The target is a DUF664 domain-containing protein from Actinomycetes.

Target sequence: MGVAEGDRGGFLGVGELIALARTAPEPRLVPDKRGVVHTAASNAAWCPAILARGDTLDDLWRFCVLQTLDDYASTLRWGGAQEAARVFAEEPAPTGAQQVDAALAALAEHLAERDGWEAPAWAGDPARTTTWYPDLLEMDRHEATHHGPKAFRRHGVFITHRALGRA

Starting minibinder sequence: LKEREPLDPGMTKEDLIEVVRRNYPEEYPYLTPQNLEDVAKIMRILMARGYSSFQIHFQVEGVIREFARQALARAA

Here is the predicted structure of the unmutated complex.
């Protein structure tokens, strides 16, 4: 039985992970364990480590921004819109990339508008703006610039509506 | 950069080994049965600690690559 409920899970290196495999007991997993554990703030906290490892802004789009969208969607399925809004309640710490900071604010505003809750004040911070075309094919840049989701365009993040789908 | 398959707490060790095969095909042929057991156990430990599927994959890919690198070094 895992006893570290509430351990938010920092980054573990290769050696630490191997040591865990060799020394820790086999965990017992609960298939239906739920709660708002993964948030915009918790995902943002991983970004400095991701950048330090040499990964790119497009990696952060996938591993932070889209991850937060997935965490929101999961919470929405289990707890409804009020519970899902808590995914964005805590202001994320700076990620080390203004582009990602802006994208997290844009995501919060987009989902709040879509699903009928009030975006947190931090999502409206004018400092959370940029000019960024995350993970975007050259052929899609015109569409992203002119027809992408309004909340993202307000923050200077240019994507197509398809980018917020799975994949 | 490839989107990795989501992980589920209900997956057995064998299911997780199959996830490794599907998501790390370049490394998989070099992984010993013990390597695969270790990776599957790491995935389960991280799930129990509340890590997301992306966070788990982000961390275990380093382990998988290290195991494959070790196998290639022994073959040289």
């Amino acid at each position: 039985m895992g006893v570290a409920e509430g351990d938010r899970g920092g980054f573990l290196g290769v050696g630490e992970l191997i040591a865990l495999a060799r020394t820790a007991p086999e965990p017992r997993l609960v298939p239906d364990k739920r709660g708002v554990v993964h948030t915009a703030a918790s995902n943002a906290a991983w970004c400095p480590a991701i950048l330090a490892r040499g990964d790119t802004l497009d990696d952060l789009w996938r591993f932070c921004v889209l991850q937060t969208l997935d965490d929101y969607a999961s919470t929405l399925r289990w707890g409804g819109a009020q519970e899902a809004a808590r995914v964005f309640a805590e202001e994320p710490a700076p990620t080390g990339a203004q582009q990602v900071d802006a994208a997290l604010a844009a995501l919060a505003e987009h989902l709040a508008e879509r699903d009928g809750w009030e975006a947190p004040a931090w999502a409206g911070d004018p400092a959370r703006t940029t000019t960024w075309y995350p993970d975007l094919l050259e052929m899609d840049r015109h569409e992203a610039t002119h027809h992408g989701p309004k909340a993202f365009r307000r923050h200077g993040v240019f994507i197509t509506h398809r980018a917020l789908g799975r994949a | 950069l490839k989107e990795r398959e989501p992980l589920d707490p209900g997956m057995t060790k064998e299911d997780l080994i199959e996830v490794v095969r599907r998501n790390y095909p370049e490394e998989y042929p070099y992984l010993t049965p013990q390597n695969l057991e270790d990776v599957a156990k790491i995935m389960r430990i991280l799930m129990a600690r509340g890590y997301s599927s992306f966070q788990i994959h982000f961390q275990v890919e380093g382990v998988i690559r290290e195991f494959a690198r070790q196998a290639l070094a022994r073959a040289a």

Every structure and binding outcome described here is computed, and none has been measured.

The first trial changes the binder's glutamate 3 to glutamine, valine 63 to aspartate and phenylalanine 67 to valine. The predicted result is a large setback, so the starting design remains the template. In that design, Glu3 forms a salt bridge with target Arg166, while Val63 and Phe67, in the third helix, cover target Val14, Leu17 and Ile18. The variant cannot be placed reliably on the target. A charge against this nonpolar patch is a plausible cause, though the three replacements cannot be separated.

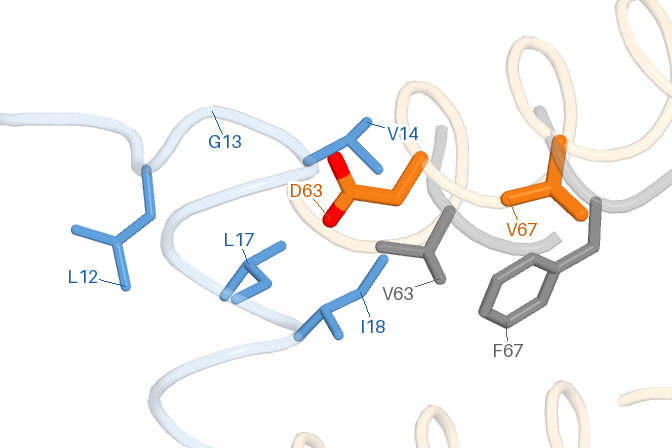
Valine 63 to aspartate and phenylalanine 67 to valine near target Val14, Leu17 and Ile18, with old side chains gray, new ones orange and target residues blue. In every panel, a dashed line is a polar contact in that particular model; only those that persist from model to model count as bonds in the text.

The second trial changes glutamine 55 to phenylalanine. Predicted affinity sinks below the template's. Gln55, in the third helix, rests against target Trp46, whereas the variant has no dependable binding geometry. The site may lack room for a rigid ring, even beside an aromatic partner.

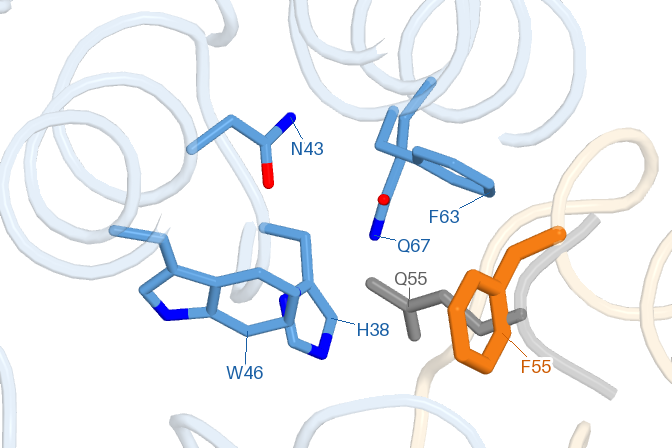
Glutamine 55 to phenylalanine near target Asn43 and Trp46.

With serine 52 to leucine, the third trial's binder is expected to grip the target better. Ser52, in the loop before the third helix, only grazes target His38 and Gln67. Leucine lies against both, probably burying surface that serine is too short to cover. Elsewhere, binder Asp38 gains a salt bridge with target Arg22. This variant becomes the template.

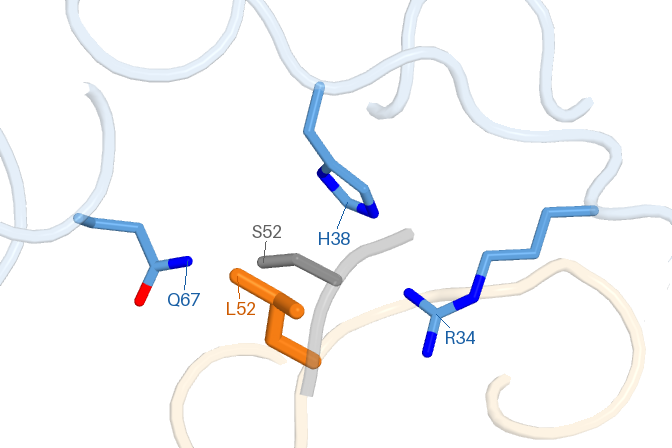
Serine 52 to leucine near target His38 and Gln67.

The fourth trial compares phenylalanine 54 to isoleucine with the template, and its modelled binding is worse. Either side chain meets target Phe63 from the third helix, so the contacts alone do not explain the loss. A flat ring may fit that aromatic neighbor better than a branched chain does.

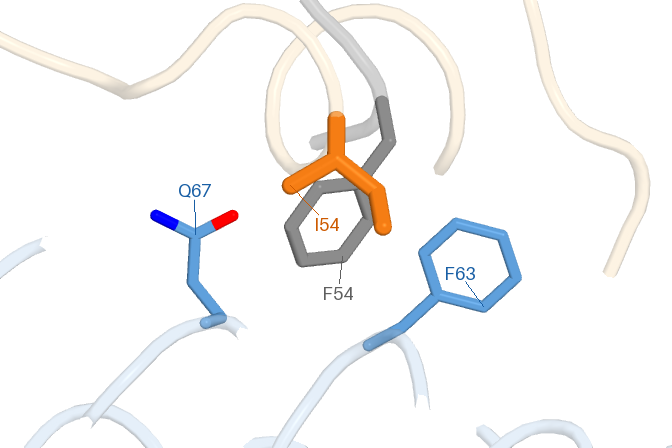
Phenylalanine 54 to isoleucine near target Phe63 and Gln67.

Upon changing leucine 1 to tyrosine, glutamate 3 to asparagine and phenylalanine 58 to tryptophan in the fifth trial, the complex is predicted to form less readily. Phe58, in the third helix, nestles among target Phe11, Trp46, Ala49, Ile50 and Arg53. Tryptophan keeps only Phe11 and Arg53, which suggests it is too large to seat as well. The other replacements may also contribute: binder residue 1 trades target Phe63 for Arg62, and residue 3, previously without a lasting partner, makes only glancing contacts.

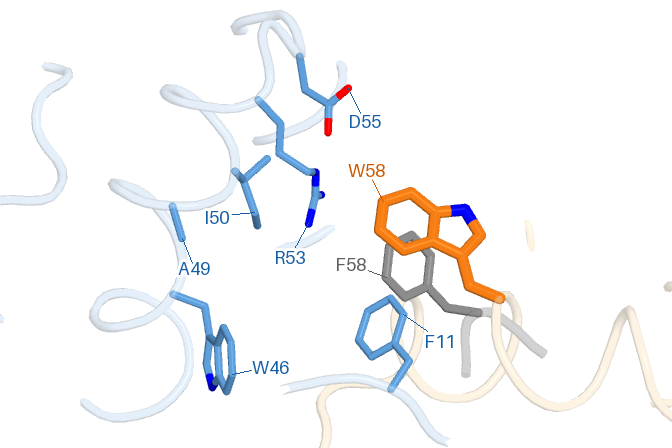
Phenylalanine 58 to tryptophan among target Phe11, Trp46, Ala49, Ile50 and Arg53.

The sixth trial combines lysine 41 to arginine, phenylalanine 54 to methionine and glutamine 55 to glutamate. In sum, the prediction is a severe setback. In the template, Lys41 of the second helix hydrogen-bonds to the backbone of target Ala21 and Ala24, while Phe54 and Gln55 meet target Phe63 and Trp46. No credible complex emerges for the variant. Altered hydrogen-bond geometry, a lost ring and a new negative charge are all possible causes.

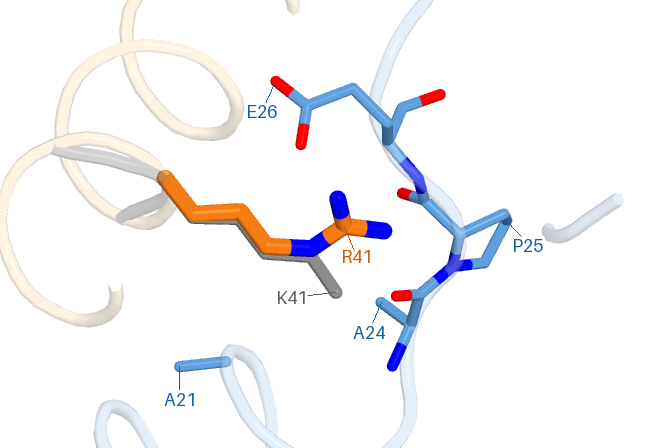
Lysine 41 to arginine near target Ala21, Ala24 and Glu26, with the variant overlaid on the template's pose.

The seventh trial changes arginine 44 to lysine, leucine 52 to serine and phenylalanine 54 to methionine. Computed affinity falls below the template's. Lys44, in the second helix, preserves arginine's salt bridge with target Glu26 and its contact with Pro27. Met54 retains target Phe63 and adds Gln67, while Ser52 keeps target His38 but loses Gln67. Undoing the favorable leucine probably accounts for some of the decline.

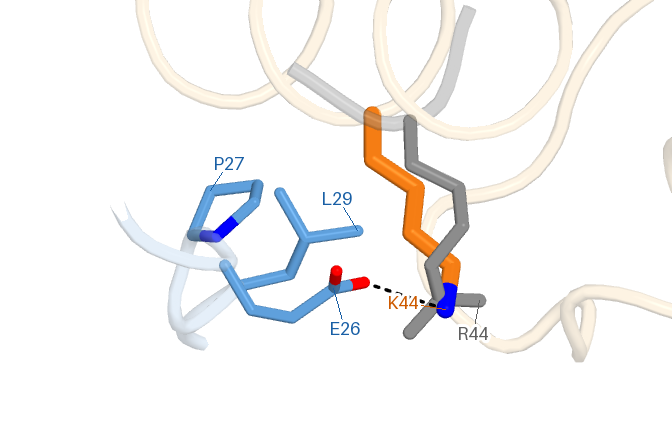
Arginine 44 to lysine near target Glu26, Pro27 and Leu29.

With valine 63 to tyrosine, the eighth trial's binder is predicted to hold the target about equally well. The side chain shifts from target Val14 and Leu17 to Leu17 and Ile18. Binder Leu46 loses target Leu17, and binder Gln59 gains packing against target Leu12. Contact seems to be redistributed without net benefit, and the template keeps valine.

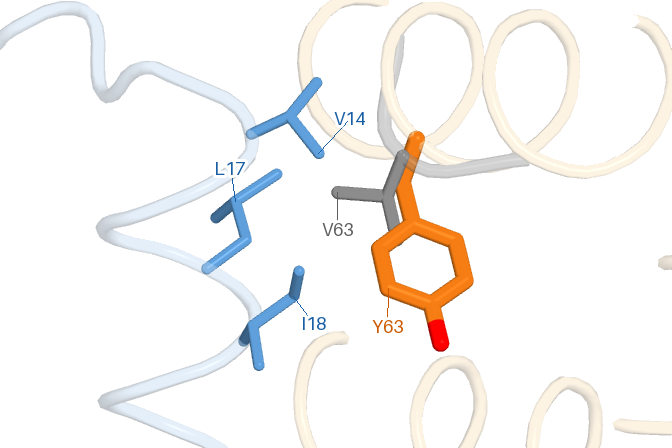
Valine 63 to tyrosine near target Val14, Leu17 and Ile18.

The ninth trial sets aspartate 38 to glutamate and glycine 62 to proline against the template. Modelled binding is judged better. In the second helix, the longer Glu38 keeps aspartate's contact with target Ala21 and salt bridge with Arg22, and now also lies along that arginine. In the third helix, Pro62 presses against target Val14, which glycine scarcely reaches. Either gain could be responsible, and both replacements are carried forward.

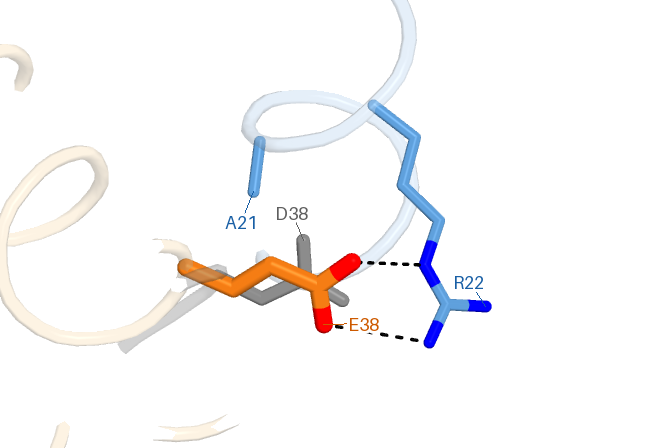
Aspartate 38 to glutamate near target Ala21 and Arg22.

Upon changing arginine 49 to histidine, glutamine 55 to glutamate and glutamate 61 to glycine in the tenth trial, the complex is expected to form far less readily. In the template, Arg49 leans on target Leu20, Gln55 meets target Trp46, and Glu61 brushes target Arg53. The variant's placement is too uncertain to assign contacts. Glutamate at 55 again accompanies a large loss, although a flexible glycine could also weaken the third helix.

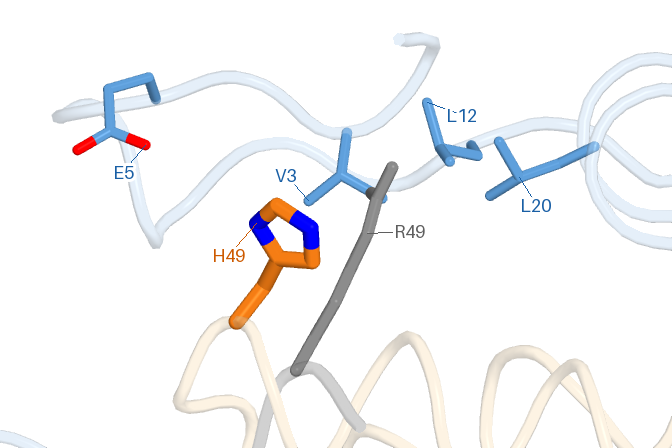
Arginine 49 to histidine near target Leu12 and Leu20.

The eleventh trial makes the single replacement leucine 52 to serine. The computed verdict is a setback. Leucine's packing against target His38 and Gln67 dwindles to a faint touch on Gln67. This mirrors the third trial and supports the value of nonpolar bulk in this loop.

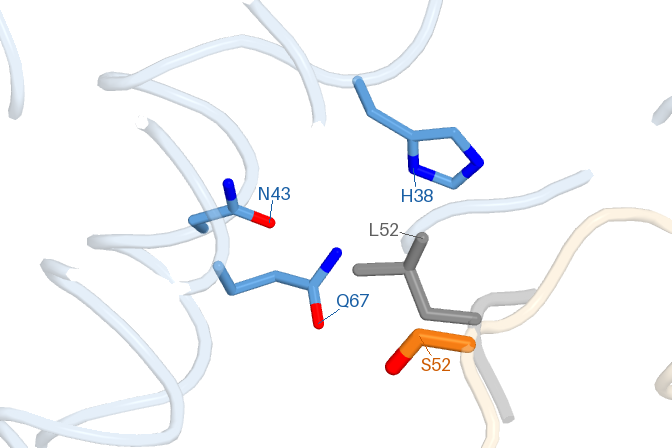
Leucine 52 to serine near target His38, Asn43 and Gln67.

The twelfth trial changes glutamine 59 to methionine. Predicted affinity rises above the template's. Gln59, in the third helix, touches target Phe11 and Trp46 and hydrogen-bonds to the backbone of Leu12. Methionine keeps both aromatic partners and exchanges that bond for packing against Leu12. In such nonpolar surroundings, a flexible hydrophobic chain appears to be worth more than the hydrogen bond. Met59 joins the template.

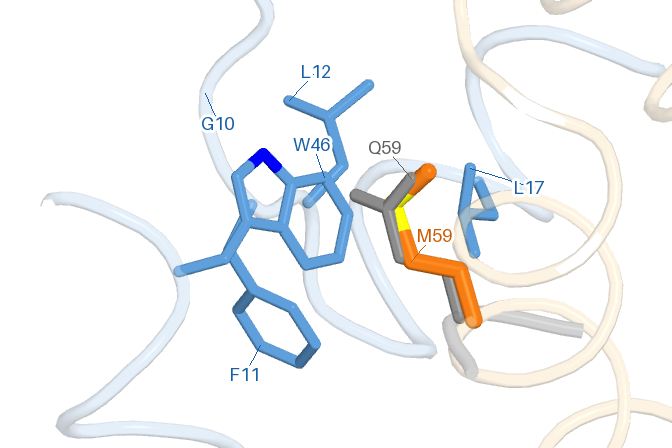
Glutamine 59 to methionine near target Phe11, Leu12 and Trp46.

With leucine 1 to methionine, leucine 46 to tyrosine and arginine 65 to glutamine, the thirteenth trial's binder is predicted to grip more tightly. By now Leu1 contacts target Asp55, Asp59 and Phe63; methionine keeps these and also reaches Ile50. In the second helix, Tyr46 adds target Leu20 to leucine's contact with Leu17, while binder Arg49 lets go of Leu20. Residue 65 has no stable partner in either form. Broader nonpolar coverage may explain the gain, but no single replacement can claim it. All three enter the template.

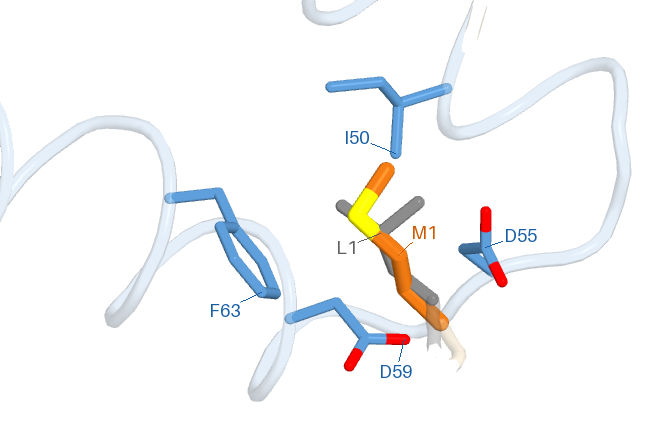
Leucine 1 to methionine near target Ile50, Asp55, Asp59 and Phe63.

The fourteenth trial weighs proline 62 to glutamate against the template, and its computed binding is worse. Proline touches target Val14 and Arg53, whereas glutamate keeps only Val14 and forms no salt bridge with the arginine. Compact shape seems more useful here than a complementary charge.

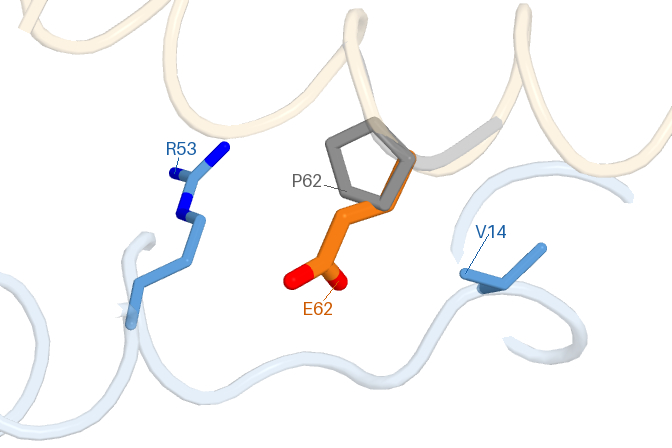
Proline 62 to glutamate near target Val14 and Arg53.

Upon changing glutamine 34 to tyrosine, tyrosine 51 to histidine and leucine 52 to threonine in the fifteenth trial, the complex is predicted to form much less readily. Binder Tyr51 hydrogen-bonds to the backbone of target Gly10 and lies against Gly10 and Trp46; histidine merely skims them. Thr52 loses target His38 and hardly reaches Gln67. In the second helix, residue 34 gives up a slight contact with target Arg22. Shrinking two adjacent loop side chains is the likeliest cause, and the template stands.

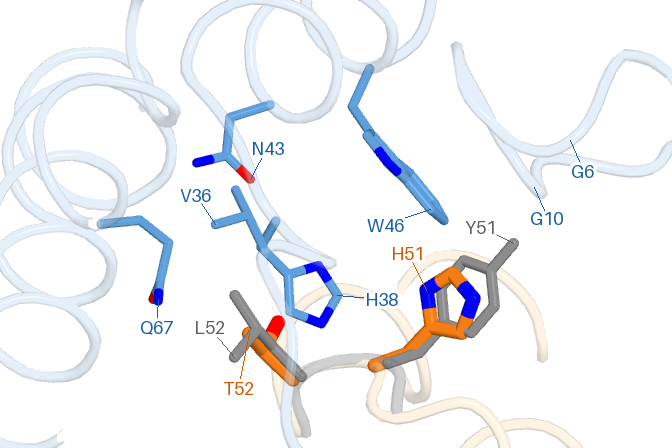
Tyrosine 51 to histidine and leucine 52 to threonine near target Gly10, His38, Trp46 and Gln67.

The best design overall comes from the thirteenth trial and carries Met1, Glu38, Tyr46, Leu52, Met59, Pro62 and Gln65. It is predicted to bind far better than the starting design, and its interface is modelled with confidence.

Final sequence: MKEREPLDPGMTKEDLIEVVRRNYPEEYPYLTPQNLEEVAKIMRIYMARGYLSFQIHFMVEPVIQEFARQALARAA

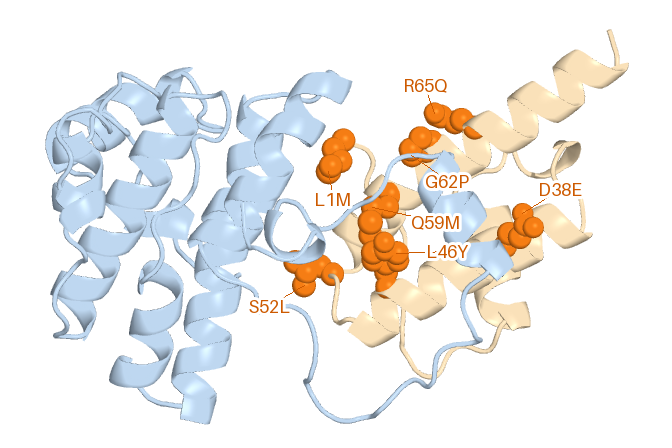
The whole final complex, with the target pale blue, the binder pale orange and side chains that differ from the start as orange spheres.

For this target, the predictions favor well-fitted nonpolar side chains along the binder's third helix and the loop before it. Single replacements support leucine at 52 against target His38 and Gln67, phenylalanine at 54 against Phe63, methionine at 59 against Phe11 and Trp46, and proline at 62 against Val14 and Arg53. Position 55, beside target Trp46, does better with polar glutamine than with phenylalanine. Combined replacements give more tentative support to binder Met1, Tyr46, Tyr51 and Phe58, and to an uncharged residue at 63, where valine and tyrosine fare alike. The second helix supplies polar links: binder Glu38 and Arg44 pair with target Arg22 and Glu26, and binder Lys41 bonds to the target backbone.

The predictions disfavor small polar side chains at 52, isoleucine at 54 and glutamate at 62. With less certainty, they also advise against acids at 55 or 63, histidine at 51 and tryptophan at 58.